A tryptophan on one strand of the target, the laccase domain protein YfiH from Comamonadaceae, stands out at this site: an 85-residue minibinder pairs with its backbone and gathers side chains around its ring. All structures and effects here come from comparing computed models, not from measurement.

Target sequence: MLTQQAHADTEIIAWLSPCIGPQAFEVGADVRSAFVTHDAAAAQMFEARGSGKWLANLAGLARQRLAALGISQIHGNDGSQHWCTVAQRSRYFSYRRDGLSGRFAVSIWRGA

Starting binder: DDFFFFKGADGLVVLAFKKEENEEVKVRLIYKDDDVFDIDITYENGRLTVEIYDSDGNLVLKYVDDGTDYEPDYMSASGDASFVF

Here is the predicted structure of the unmutated complex.
């Protein structure tokens, strides 16, 4: 997991990548309860599927967290099917990480 | 540092950075098998552009958002690949 920090004396822009969408991301009641206990507003990002299962809007949850940090300019994944990697598999490049989350290195810099 | 990067286990990546006109933010992701993805992010006149390249230099995703249209422009759909971070 990479370090997260939001601190701005100027405007911050965030971009959310494609990911599994709310029509496909099924989670158990335990997962939903953890999010809702942390922040009651998270309840709106889950839709009951029955039998103790819920469909989660991962992008929506991320947007809620960014907004709580004071970041208002949030671009990218809005939870729609156009951004769902499951629904749009022929349109998205997938790097195969099928077994486990792999370790990776990240370099970030300004090009200008 | 004016950048932050977050990767969730479910493939969601969040990139956040300080808004700077005419500056390009470059991200390089190097996975365990030496697969490399380069991400070029620019902000100019209210327009955010995100371009993602694979290890062969192919543009695999282009996203342009000027506040009115934020659907990604797909540059390639070859194979069964899906974009996962």

That tryptophan is the target's Trp15. Every edit is made to the binder, on the current lead, which is initially the starting sequence.

## Design 1

With phenylalanine 3 to glycine, lysine 19 to proline, asparagine 22 to glycine and phenylalanine 83 to leucine, predicted binding strength persists. In the first strand, position 3 stops packing on the target's Ile108 and Arg110. Among the loop edits, proline, lacking both charge and an amide hydrogen, gives up the salt bridge and backbone pairing with the target's Glu11, while Leu83 only grazes the target. Small gains elsewhere may compensate. The lead stays.

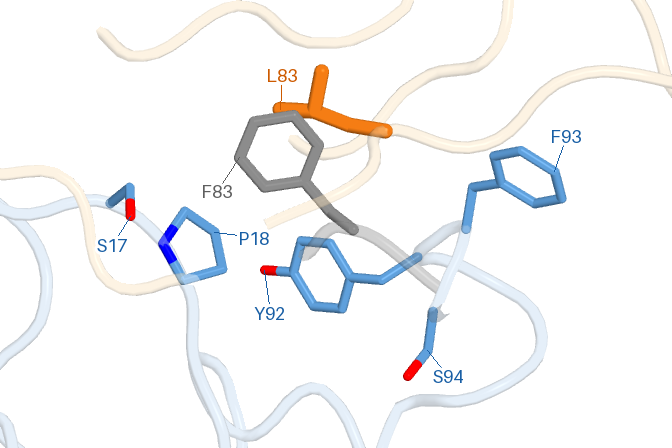
Phenylalanine 83 to leucine beside Pro18, Tyr92 and Phe93, with the old side chain gray, the new one orange and target residues blue. Only one of the repeated predictions is pictured each time, with dashes for its possible hydrogen bonds; the text counts only contacts that most of the models share.

## Design 2

Swapping in phenylalanine 4 to tyrosine, phenylalanine 5 to leucine, phenylalanine 17 to methionine and alanine 81 to serine is predicted to leave a weaker binder. The old phenylalanines pack from strands onto the target's Gln4, Phe104, Val106 and Ile13, and loop residue Ala81 onto its Phe93 and Ser94. The variant has no reliable placement, so the cause is unclear, and it is dropped.

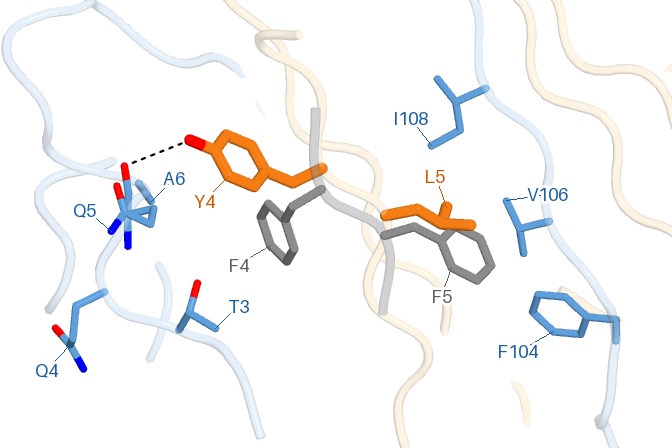
Phenylalanine 5 to leucine and phenylalanine 4 to tyrosine, with the target's Gln4, Phe104 and Val106.

## Design 3

For phenylalanine 83 to leucine alone, the computed verdict is an equivalent binder. The smaller loop residue still packs on the target's Tyr92 but loses its Pro18 and Phe93. The binder's Phe85 now reaches Pro18, perhaps filling in. The lead is unchanged.

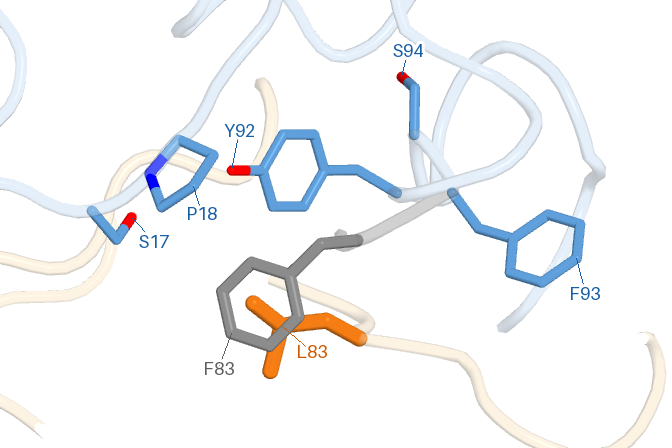
Phenylalanine 83 to leucine, with the target's Pro18, Tyr92 and Phe93.

## Design 4

The change is phenylalanine 5 to leucine, isoleucine 30 to valine, valine 60 to leucine and phenylalanine 83 to leucine, and it is modelled as neutral for binding. Leu5 keeps the target's Val106 but not its Phe104, and strand residue 60 leaves its Phe93. Val30 still pairs with the target's Ala105, a backbone bond open to either side chain. Nothing is carried forward.

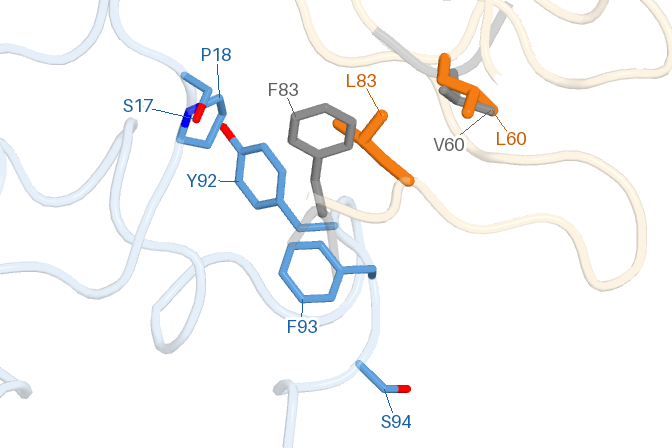
Phenylalanine 83 to leucine and valine 60 to leucine, near the target's Tyr92 and Phe93.

## Design 5

With phenylalanine 17 to leucine, valine 27 to alanine, glutamate 71 to glutamine and phenylalanine 85 to asparagine, the binder is predicted to match the current lead. On the strands, Leu17 still packs on the target's Ile13, and Gln71 hydrogen-bonds to its His82 without needing a charge. Ala27 and the terminal Asn85 lose their packing on the target's Ile108 and Ser17, respectively. The lead stays.

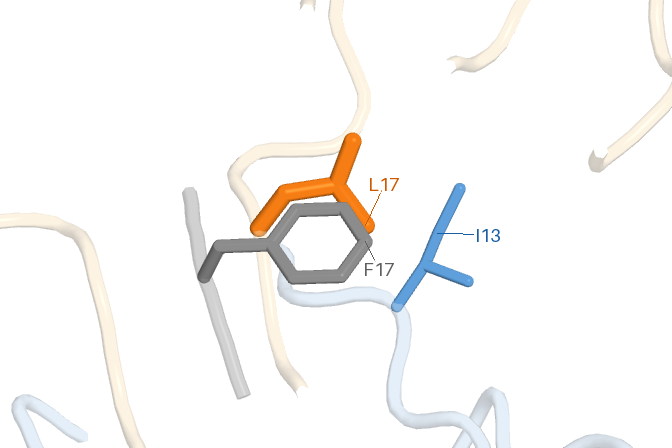
Phenylalanine 17 to leucine, beside the target's Ile13.

## Design 6

Introduced together, valine 13 to leucine, arginine 28 to histidine, leucine 61 to glutamine and phenylalanine 83 to methionine produce no net change in predicted binding. Strand positions 13 and 28 keep their backbone bonds to the target's Ser17 and Ser107, and His28 lies on its Trp109 as arginine does. Gln61 adds a hydrogen bond to the target's Arg91 backbone, while Met83 makes only glancing contact. The edits are not kept.

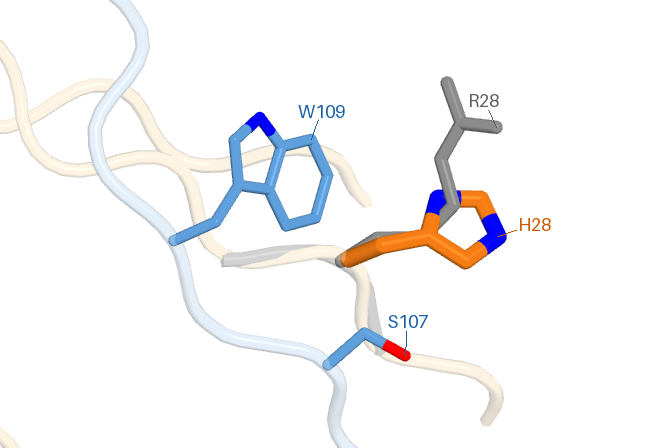
Arginine 28 to histidine, with the target's Ser107 and Trp109.

## Design 7

For the phenylalanine 17 to methionine variant, computed binding strength holds. Methionine preserves both strand pairing and packing with the target's Ile13, suggesting that a nonpolar chain serves as well as a ring. This edit alone therefore does not explain design 2. The lead stays.

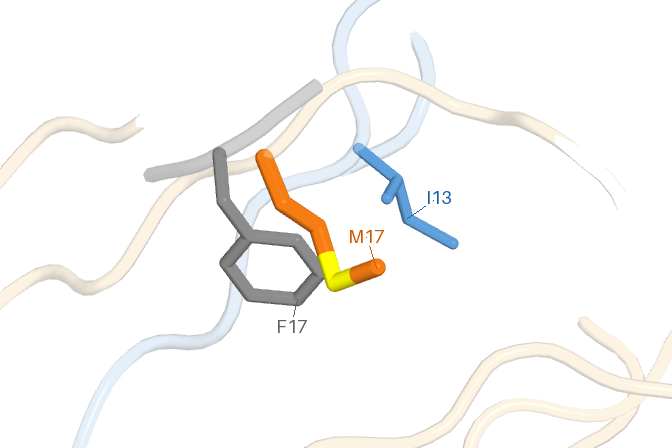
Phenylalanine 17 to methionine, beside the target's Ile13.

## Design 8

Swapping aspartate 35 to arginine is expected to leave an equally good binder. This strand residue loses its hydrogen bond and packing with the target's Tyr95 and merely brushes its Leu100. Since even a charge reversal is tolerated, the Tyr95 contact seems to contribute little. The lead is unchanged.

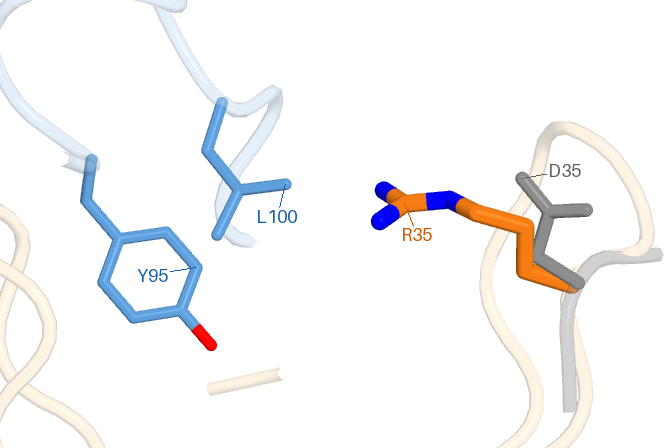
Aspartate 35 to arginine, with the target's Tyr95 and Leu100.

## Design 9

For aspartate 80 to tyrosine, the predicted verdict is an equivalent binder. The loop aspartate has no lasting target contact, and tyrosine only skims the target's Ser90 to Tyr92, probably burying too little surface to matter. The edit is not kept.

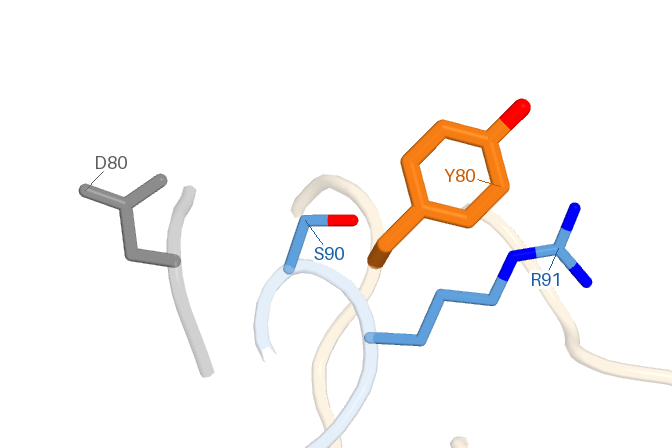
Aspartate 80 to tyrosine near the target's Ser90 and Arg91, with the old binder overlaid on the new pose.

## Design 10

The change is valine 27 to leucine, tyrosine 63 to phenylalanine, aspartate 65 to tryptophan and alanine 77 to asparagine, and it is modelled as destabilizing for binding. In the lead's sixth strand, Tyr63 packs on the target's Trp15 and Trp83 and hydrogen-bonds to its Gly76 backbone, while Asp65 bonds to its His75. Losing these polar groups or adding bulk may hurt, but the variant's pose is uncertain and no edit is isolated. It is dropped.

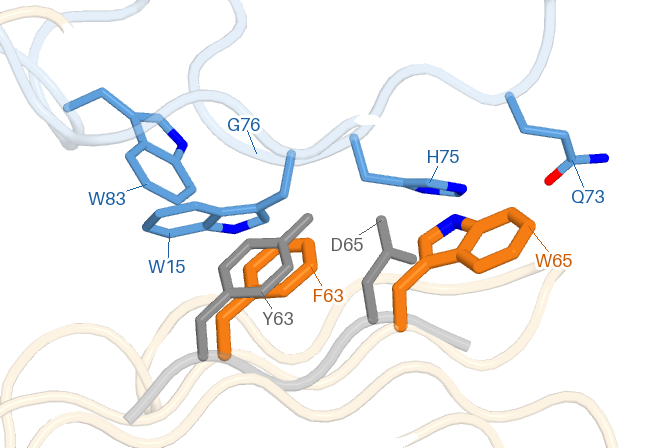
Tyrosine 63 to phenylalanine and aspartate 65 to tryptophan, with the target's Trp15, His75, Gly76 and Trp83.

## Design 11

With leucine 48 to arginine, the binder is predicted to underperform the current lead by a wide margin. Leucine packs from the fifth strand onto the target's Trp15 and His75, whereas the variant finds no dependable pose. A long, charged side chain probably cannot be accommodated in this hydrophobic contact. Leucine stays.

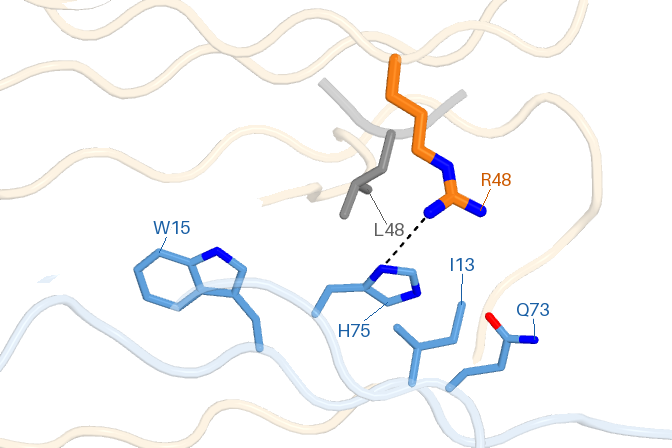
Leucine 48 to arginine, with the target's Ile13, Trp15 and His75.

## Design 12

Introduced together, phenylalanine 3 to tyrosine, arginine 28 to methionine, tyrosine 63 to leucine and serine 82 to arginine produce a loss in predicted binding. The model cannot place this variant with confidence. Removing the Tyr63 ring from the target's tryptophans is one possible cause. Another is putting arginine in the loop where Ser82 bonds to the target's Ser94, near its positive Arg96. The lead stays.

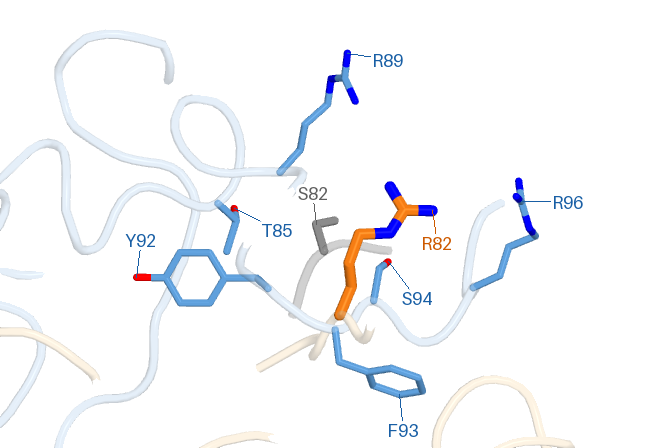
Serine 82 to arginine near the target's Arg89, Ser94 and Arg96, with the variant overlaid on the earlier pose.

## Design 13

For the aspartate 10 to methionine variant, predicted binding strength persists. This loop residue keeps its packing on the target's Phe25 and exchanges the target's Ile20 for Tyr95, so a nonpolar chain seems to offer no advantage. It is not kept.

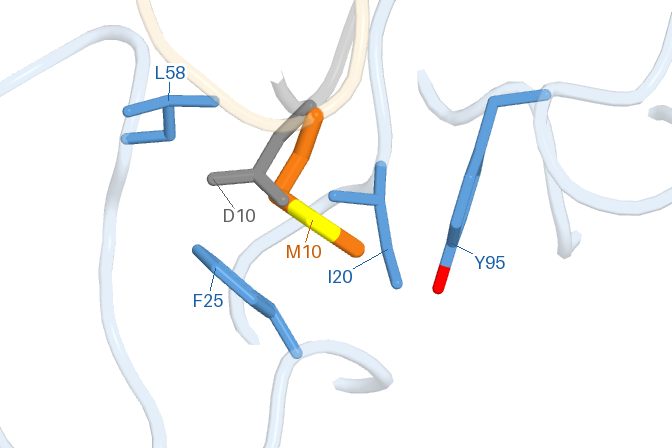
Aspartate 10 to methionine, with the target's Ile20, Phe25 and Tyr95.

## Design 14

Swapping aspartate 10 to glutamate is expected to leave an equally good binder. The longer acid retains the target's Ile20 and Phe25 and reaches its Arg96 for a salt bridge. Water may compete with that pairing, which would explain the lack of benefit. Aspartate stays.

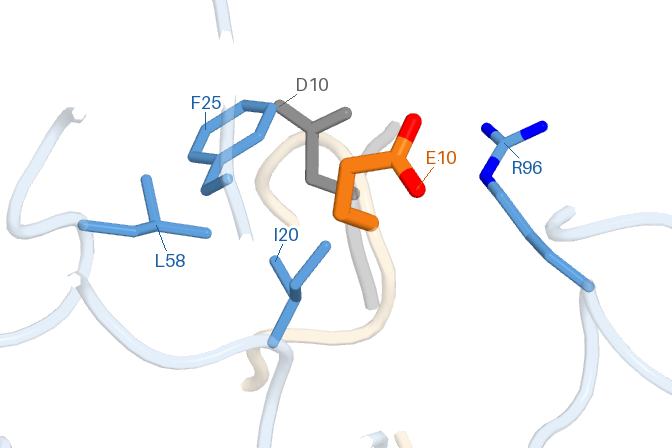
Aspartate 10 to glutamate, with the target's Ile20, Phe25 and Arg96.

## Design 15

For proline 72 to leucine, the computed verdict is a greatly improved binder. Proline, in the seventh strand, packs only on the target's Trp83. Leucine packs on both Trp83 and His82 and forms a backbone hydrogen bond to His82, plausibly through the amide hydrogen that proline lacks. The binder's Glu71 lets go of that histidine, while its Tyr70 gains a hydrogen bond and packing with Trp83. A better-seated strand likely explains the gain, and this design becomes the current lead.

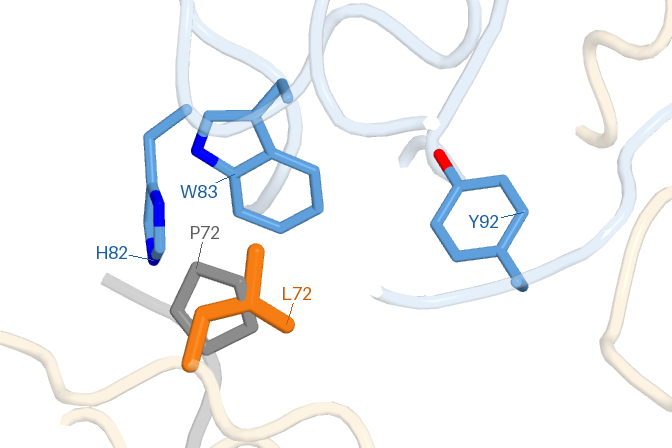
Proline 72 to leucine, with the target's His82, Trp83 and Tyr92.

## Design 16

The change is lysine 19 to serine, leucine 29 to isoleucine, glycine 79 to serine and serine 82 to alanine, and it is modelled as stabilizing for binding. Loop residue Ser19 keeps its pairing with the target's Glu11 and adds a hydrogen bond to that backbone. Ala82 packs on the target's Phe93, which serine scarcely reaches in the Leu72 lead. Strand residue Ile29 keeps the target's Phe104 but loses its Val106, and Ser79 makes no stable contact. No edit can be credited alone, and all are carried forward.

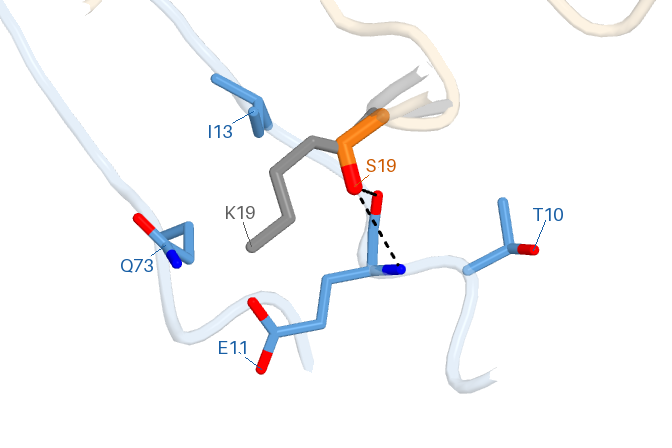
Lysine 19 to serine, with the target's Thr10, Glu11 and Ile13.

## What the target wants

Design 16, which includes Leu72, is the best overall. Its interface is modelled with confidence, and it is predicted to bind far better than the start.

Final binder: DDFFFFKGADGLVVLAFKSEENEEVKVRIIYKDDDVFDIDITYENGRLTVEIYDSDGNLVLKYVDDGTDYELDYMSASSDAAFVF

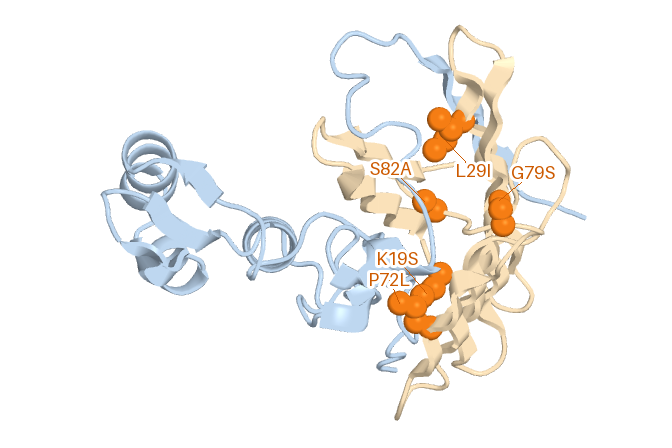
The final complex, with the target pale blue, the binder pale orange and side chains that differ from the start as orange spheres.

The predictions favor a binder that pairs along two target strands: binder residues 13 to 19 with the target's Glu11 to Ser17, and binder residues 24 to 32 with its Arg103 to Gly111. Where the backbone does the bonding, as at binder positions 13, 17, 28 and 30, some side-chain variation is tolerated.

Around the target's Ile13, Trp15 and His75, the models favor keeping the binder's nonpolar Leu48 and, less certainly, Tyr63 and the hydrogen-bonding Asp65. At the target's His82 and Trp83, they favor a hydrophobic residue with a free backbone amide at binder position 72, flanked by Tyr70 and Tyr74. Small residues at binder positions 19 and 82 are supported only as part of a group.

The predictions argue against arginine at binder position 48 and proline at 72, and show no benefit from the edits tried at 10, 35, 80 and 83.